# Substitutions in a minibinder against regX3

The target was the sensory transduction protein regX3 from Pirellulaceae.

Target sequence: MSAPLILIAEDNPGLARVLSYKLRASGFQTSVANDGTAAWQQFQDCQPDAVLSDHEMPGMTGVELCEQIRRSTTHAGVPFILVTGRQLELQATGIVEQLDIQALFAKPFSPKDIVRTLQQCLPSNVTPATPLS

Starting binder sequence: SPPSRAERERRDALMDEYIAEMDELLDQGKVEEGEREFRRNIARAREAGEHEFERDLENILDQMLEMHRQ

A model of the two together, with the target as the first chain:
């Protein structure tokens, strides 16, 4: 069993590094994209088991990334977690329900809550990362 | 000049090591000690003239403290 791969879409390099560390320490593999366009390319290339995306990114926003993913012909149902500085505003739009977004977190957030949510939405046999080529 | 691939890999490993050390101290409630130790790593990068690495470490510290404070 390989560790689940999480695509992290985050344009703040420090936040991306801390999230990647926390997820890897919890038994996930990670791939980091620093904007929505790169995240969309990496999604197609690696077909991650879940996506953790900031909303406020240059170019393609987290919602636009999710829309792109949901329209794809394969892997469209991937668990998608969105992080934002404007949680209440986004919740009011109904977009979380419309796009089947697994969870919406306000900044600042606890990485432990992110980990728990990922564990709940991924197969129950998630284990510490095992090296794969 | 930009750092080499080998230097980027070294810096990535150091960042992970520094984050792990800080995270452990934060989990123990030793916030002031964690910040002090991390700032020593920042100072080490600055004194070595590694200004991009220094800025990356400063950003990481800010994020870790912000996440801890809520």
């Amino acid at each position: 069993m390989s560790a689940p791969l999480i695509l992290i879409a985050e344009d703040n390099p420090g936040l991306a590094r801390v999230l990647s560390y926390k997820l890897r320490a919890s038994g996930f593999q990670t791939s980091v994209a620093n904007d929505g366009t790169a995240a969309w390319q990496q999604f197609q290339d690696c077909q991650p088991d879940a996506v953790l995306s900031d909303h406020e990114m240059p170019g393609m926003t987290g919602v636009e990334l999710c829309e792109q993913i949901r329209r794809s012909t394969t892997h469209a149902g991937v668990p998608f977690i969105l992080v934002t500085g404007r949680q209440l505003e986004l919740q009011a739009t109904g977009i979380v329900e419309q796009l089947d977004i697994q969870a919406l977190f306000a900044k600042p957030f606890s990485p432990k809550d992110i980990v728990r949510t990922l564990q709940q939405c991924l197969p129950s046999n998630v284990t510490p990362a095992t090296p794969l080529s | 000049s930009p750092p080499s691939r080998a230097e980027r890999e070294r810096r990535d490993a150091l960042m992970d090591e520094y984050i792990a050390e800080m995270d452990e101290l934060l989990d123990q409630g030793k916030v002031e000690e964690g910040e002090r130790e991390f700032r020593r790593n920042i100072a080490r990068a600055r004194e070595a003239g590694e200004h991009e690495f220094e800025r990356d470490l400063e950003n990481i510290l800010d994020q870790m403290l912000e996440m801890h404070r809520q």

All structures and effects on binding described here were computed rather than measured.

## A20W/N59T/E66Y

In the starting binder, A20 rested against target Y21, N59 hydrogen-bonded to target N12 and touched G14, and E66 lay against target P108. With A20W/N59T/E66Y, the complex was predicted to form much less readily.

Binder Y66 still met target P108, but W20 only grazed target Y21, and T59 only grazed target N12 and L15. The lost hydrogen bond or the bulky tryptophan may have contributed, although their effects could not be separated. The starting design remained the parent.

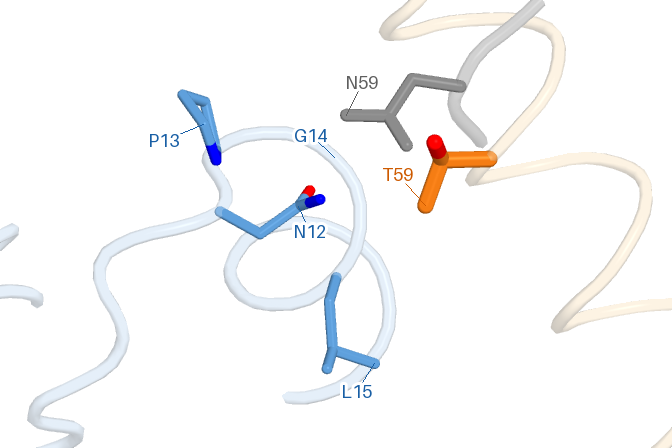
Binder N59T beside target N12, P13, G14 and L15, with the old side chain in gray, the new one in orange and target residues in blue. Dashes in these pictures mark polar contacts in a single prediction; the discussion ignores those that don't recur across predictions.

## D16N/D23S/I60V

Binder D16 formed salt bridges with target R17 and R24, D23 paired with target K22 beside Y21, and I60 contacted target G14 and R17. The model indicated that D16N/D23S/I60V greatly weakened the interface.

Binder N16 scarcely reached target R17, S23 offered target K22 a hydrogen bond in place of the salt bridge, and V60 retained only target G14. Removing negative charges opposite basic residues was a plausible cause, perhaps compounded by the shorter valine.

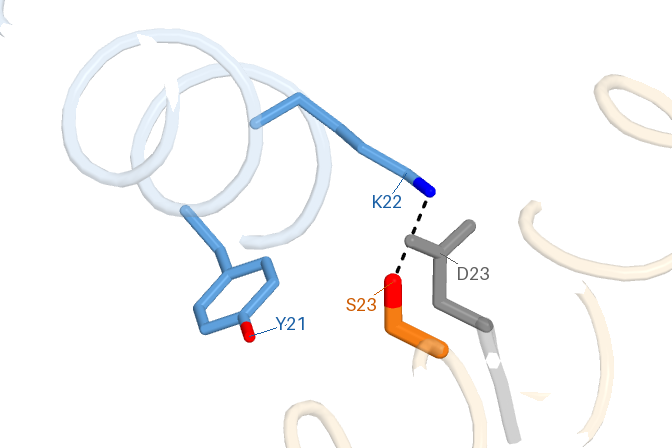
Binder D23S with target Y21 and K22.

## I19M

I19, in the binder's first helix, lay against target R17 and Y21. After I19M, the binder was predicted to bind more tightly, and this mutant became the parent.

M19 contacted target V18 and Y21, and binder I60 also gained contact with V18, although binder N59 lost its hydrogen bond to target N12. The flexible, unbranched methionine probably reached the hydrophobic surface around V18 more easily than isoleucine had.

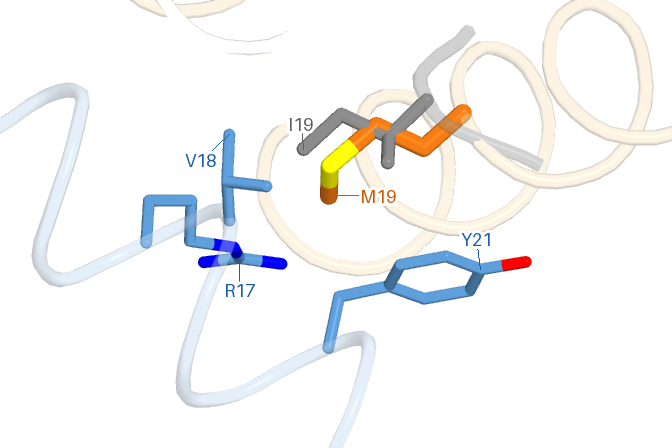
Binder I19M with target R17, V18 and Y21.

## D16E/I60R/M67S

In the new parent, D16 bridged target R17 and R24, I60 touched target R17 and V18, and M67 sat among target V18, L19, F109 and P111. Overall, D16E/I60R/M67S pushed predicted binding sharply downward.

The mutant could not be placed reliably on the target, so its contacts were unknown. An arginine near target R17 may have been repelled, and serine would have covered little of the hydrophobic patch that methionine had occupied.

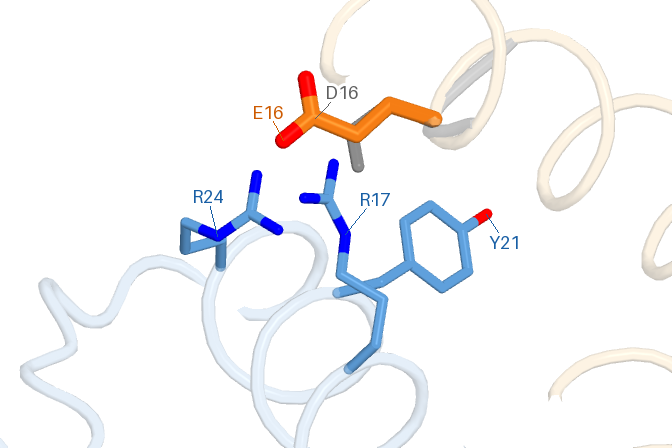
Binder D16E, overlaid on the parent's pose, with target R17, Y21 and R24.

## D12N/M64R/Q70E

Binder D12 engaged target R17 through a salt bridge, packing and a backbone hydrogen bond. M64 touched target V18, and the terminal Q70 lay against target P108 and F109. When the binder carried D12N/M64R/Q70E, the complex was expected to form far less readily.

No dependable binding arrangement emerged. Placing a charged arginine against the nonpolar target V18 was one possible cause, but it was not tested alone.

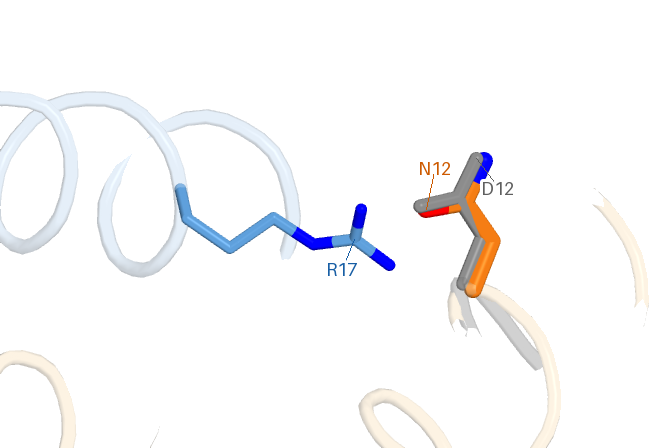
Binder D12N, overlaid on the parent's pose, with target R17.

## N59L/I60R/M64L

Along the binder's third helix, N59 brushed target G14, I60 met target R17 and V18, and M64 also met V18. According to the model, N59L/I60R/M64L severely weakened the interface.

The bound orientation was again uncertain. Both mutants containing I60R had fared poorly, which suggested that a long cationic side chain did not suit this site, though each carried other substitutions.

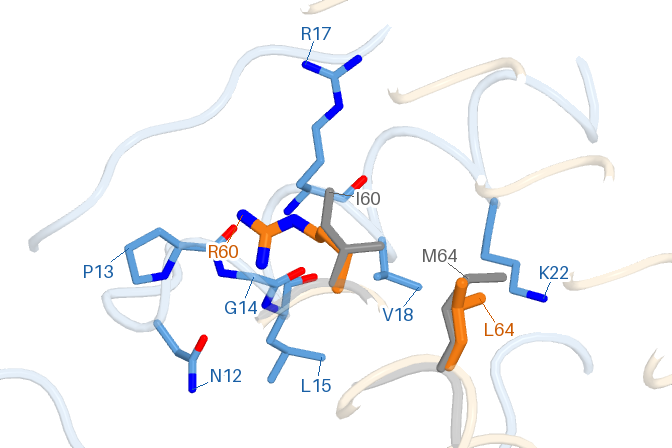
Binder I60R and M64L, overlaid on the parent's pose, with target residues including G14, L15, R17 and V18.

## D16N

This mutant changed only binder D16, the salt-bridge partner of target R17 and R24. After D16N, the binder was predicted to bind much more loosely.

Binder N16 made only glancing contact with target R17, and binder D12 no longer packed against that arginine. Because asparagine is nearly the same size as aspartate, the result pointed to the negative charge as the important feature.

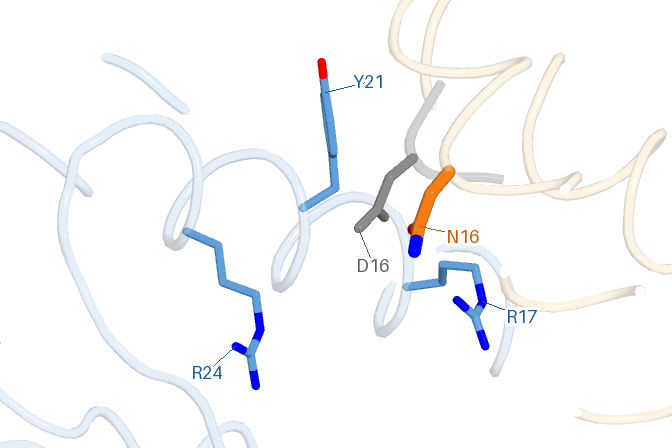
Binder D16N with target R17, Y21 and R24.

## D16S/D23R/Q63M

Binder D16 paired with target R17 and R24, while D23 hydrogen-bonded to target Y21 and paired with K22. Binder Q63 lay across target G14, L15 and V18. Together, D16S/D23R/Q63M drove computed binding steeply downward.

The binder adopted a different pose, in which S16 and R23 had no persistent partners and M63 touched target V18, L19 and P111. Removing one acid and reversing the charge of another probably loosened the first helix from the target's basic residues.

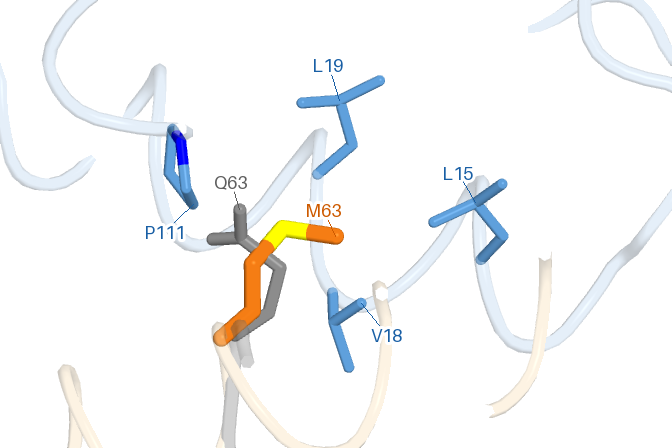
Binder Q63M, with the parent overlaid on the new pose, beside target L15, V18, L19 and P111.

## M19F/A20Q/M67Q

Binder M19 contacted target V18 and Y21, A20 adjoined the same tyrosine, and M67 covered target V18, L19, F109 and P111. With M19F/A20Q/M67Q, the modelled complex formed much less readily.

No trustworthy pose was available to explain this. A rigid ring may have fitted poorly at binder position 19, and glutamine may have been too polar for the patch facing position 67.

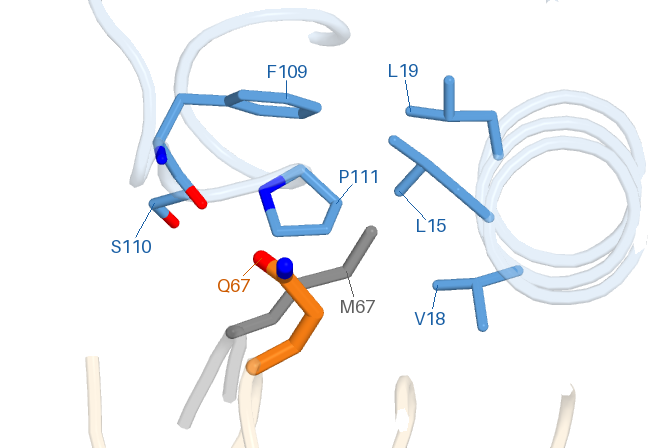
Binder M67Q with target L15, V18, L19, F109, S110 and P111.

## A20K

The small side chain of binder A20 rested on target Y21. The model indicated that A20K left the interface about as strong as before, and the parent was retained.

K20 also lay against Y21. Its methylene groups presumably supplied the contact that alanine had made, while its charged tip could remain in solvent.

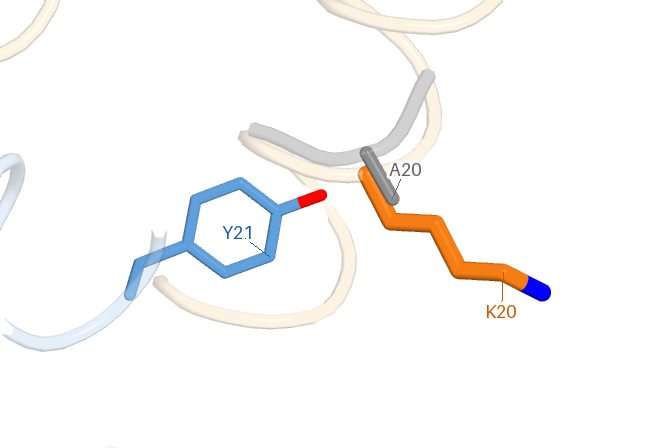
Binder A20K with target Y21.

## M19Y

Binder M19, which touched target V18 and Y21, was next replaced on its own. After M19Y, the binder was expected to bind far more loosely.

Its position on the target could not be established. Together with the mutant containing M19F, this suggested that the site accommodated a flexible aliphatic chain much better than a broad aromatic ring.

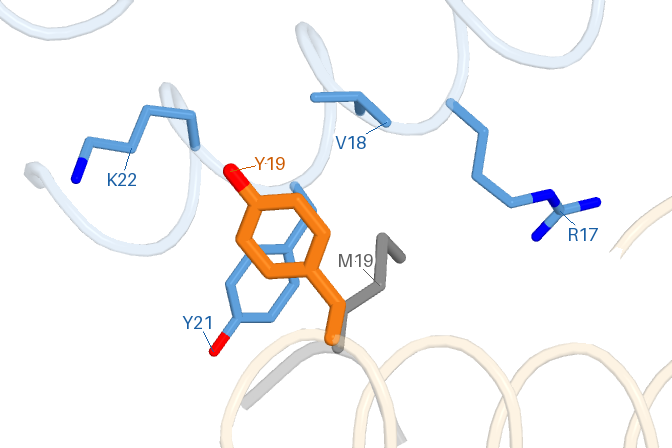
Binder M19Y with target R17, V18, Y21 and K22.

## M15Q/A20K/M67L

Binder M15 lay against target R17, A20 against target Y21, and M67 against target V18, L19, F109 and P111. In sum, M15Q/A20K/M67L pushed predicted binding upward, and all three substitutions joined I19M in the new parent.

Q15 kept the packing and added a hydrogen bond to target R17, although binder D12 lost its salt bridge and packing there. K20 stayed on target Y21, and L67 exchanged target L19 for L15 while retaining its other neighbours. Since A20K alone had been neutral, the gain probably came from the hydrogen bond, the fit of leucine, or both.

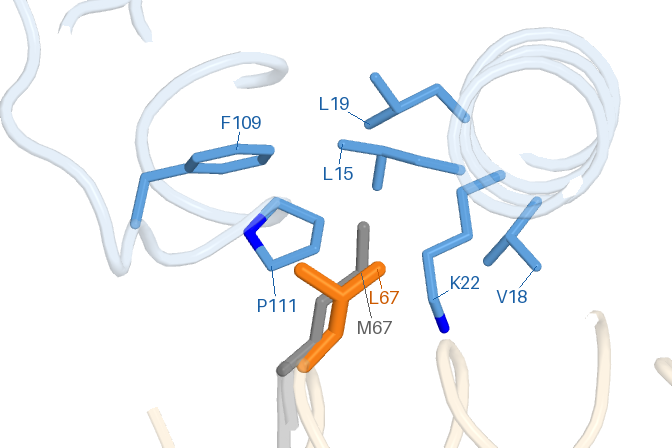
Binder M67L with target L15, V18, L19, K22, F109 and P111.

## K20N

In this parent, K20 contacted target Y21. With K20N, the complex was predicted to form about as readily, and lysine was kept.

Binder N20 preserved the contact and added a backbone hydrogen bond with Y21, without evident benefit. Alanine, lysine and asparagine thus appeared largely interchangeable here.

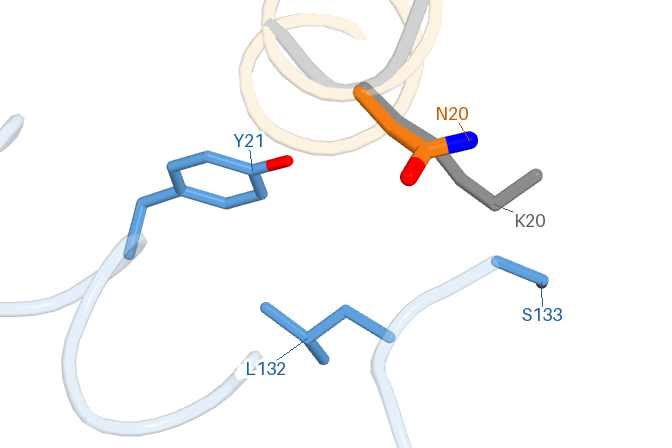
Binder K20N with target Y21, L132 and S133.

## D16A

Binder D16 still bridged target R17 and R24. In the model, D16A weakened the interface considerably.

Alanine merely brushed target Y21, while binder M19 lost contact with target R17 and I60 with target V18. Binder D12 regained its salt bridge to R17 and N59 its hydrogen bond to target N12, but these apparently could not replace the acid at position 16.

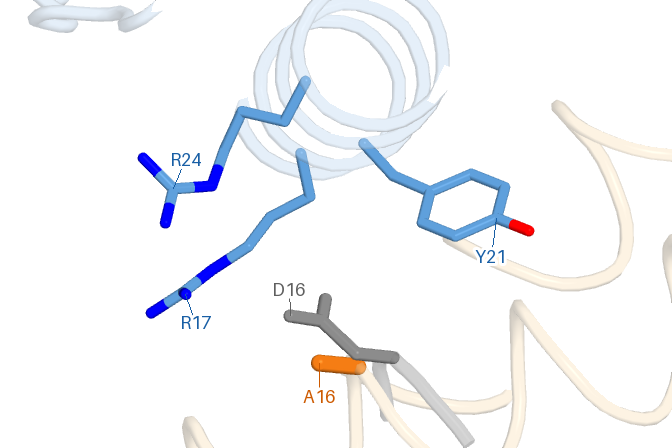
Binder D16A with target R17, Y21 and R24.

## Q15D

Binder Q15 lay against target R17 and hydrogen-bonded to it. After Q15D, the binder was expected to bind much as before, so the parent was unchanged.

Binder D15 and D12 each formed a salt bridge with R17, whereas M19 lost contact with it. Further charge pairing at an arginine already engaged by binder D16 may have offered little net gain.

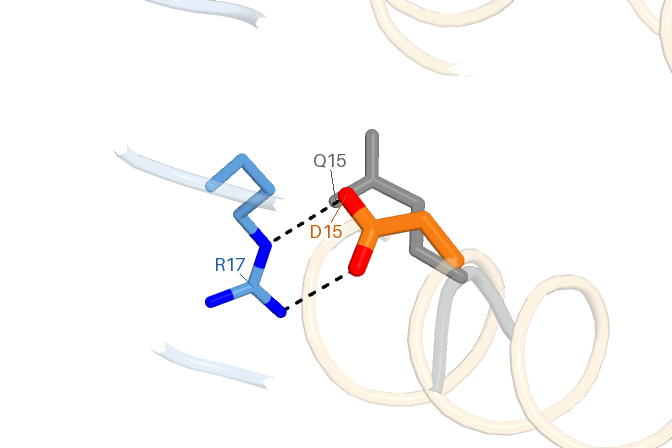
Binder Q15D with target R17.

## Q15R/L67H/Q70E

Binder Q15 engaged target R17, L67 sat among target L15, V18, F109 and P111, and Q70 lay along target P108, F109 and S110. On balance, Q15R/L67H/Q70E moved predicted binding in neither direction, and the mutant was not carried forward.

R15 brought a like charge close to target R17, and binder D16 lost its bridge to R17 while keeping that to R24. H67 traded target V18 for P108. Binder E70 and D27 formed salt bridges with target K112, and N59 again hydrogen-bonded to target N12, gains that may have offset the losses.

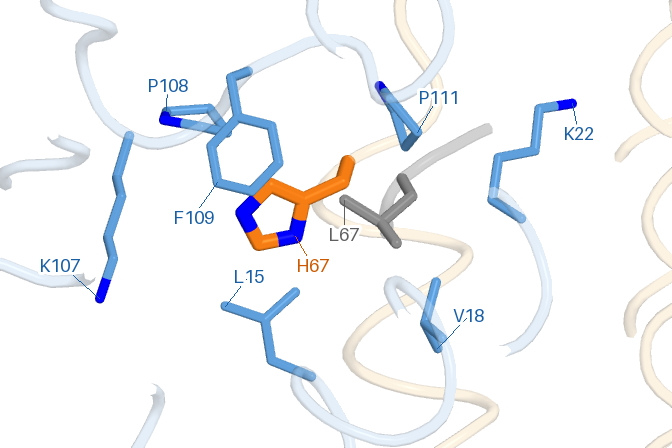
Binder L67H with target residues including L15, V18, P108, F109 and P111.

## D16H/Q63N/Q70P

Binder D16 paired with target R17 and R24, Q63 spanned target G14, L15 and V18, and Q70 adjoined the target loop from P108 to S110. With D16H/Q63N/Q70P, the complex was predicted to form far less readily.

H16 rested on target Y21 without salt bridges, the shorter N63 no longer reached target V18, and P70 made no lasting contact. The earlier single substitutions suggested that losing D16 could have sufficed, although the other changes may have contributed.

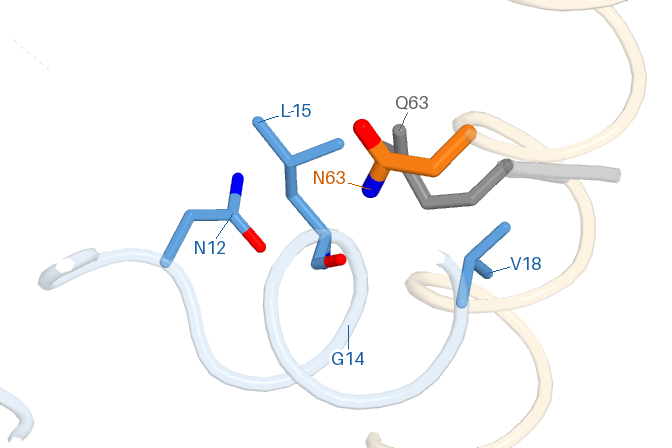
Binder Q63N with target N12, G14, L15 and V18.

## D16I

This substitution put a branched hydrocarbon where binder D16 had paired with target R17 and R24. The model indicated that D16I greatly weakened the interface.

I16 found no stable partner, and a restored salt bridge between binder D12 and target R17 did not compensate. Hydrophobic bulk appeared to be no substitute for a carboxylate facing these arginines.

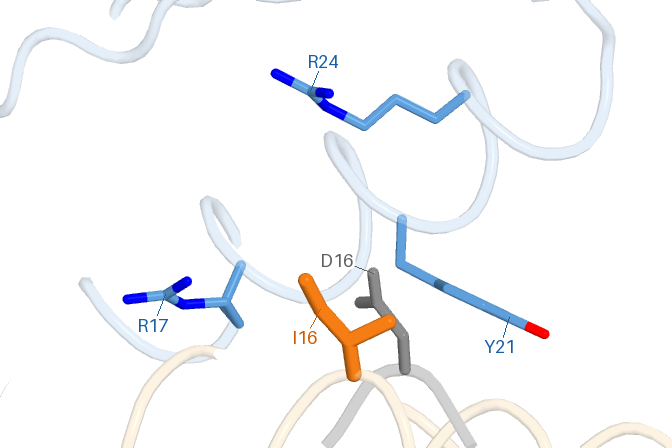
Binder D16I with target R17, Y21 and R24.

## The final design and the preferences of the target

The best design carried M15Q/I19M/A20K/M67L. It was predicted to bind far better than the starting design, and its interface was modelled with confidence.

Final binder sequence: SPPSRAERERRDALQDEYMKEMDELLDQGKVEEGEREFRRNIARAREAGEHEFERDLENILDQMLELHRQ

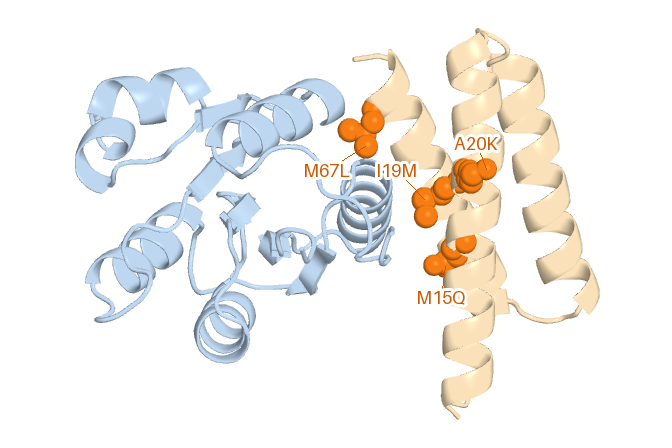
The final complex, with the target in pale blue, the binder in pale orange and the side chains that differ from the start as orange spheres.

The predictions most clearly favored aspartate at binder position 16, facing target R17 and R24. Every mutant that replaced it fared far worse, although glutamate was tried only alongside other substitutions. Elsewhere in the first helix, they favored a flexible methionine at position 19, against target R17, V18 and Y21. The best design also retained D23 opposite target K22, though its contribution was never isolated. Binder position 15 accepted glutamine or aspartate beside target R17, and position 20 accepted alanine, lysine or asparagine.

In the third helix, where the evidence came from combined substitutions, the favored arrangement placed the binder's nonpolar I60 and M64 on target V18, and Q63 across target G14, L15 and V18. Binder L67 covered the patch formed by target L15, V18, F109 and P111, although histidine was tolerated there in a mutant that gained salt bridges to target K112.

The predictions argued most directly against removing the charge at binder position 16 or placing an aromatic ring at position 19. More tentatively, they disfavored arginine at positions 23, 60 and 64, and serine or glutamine at position 67.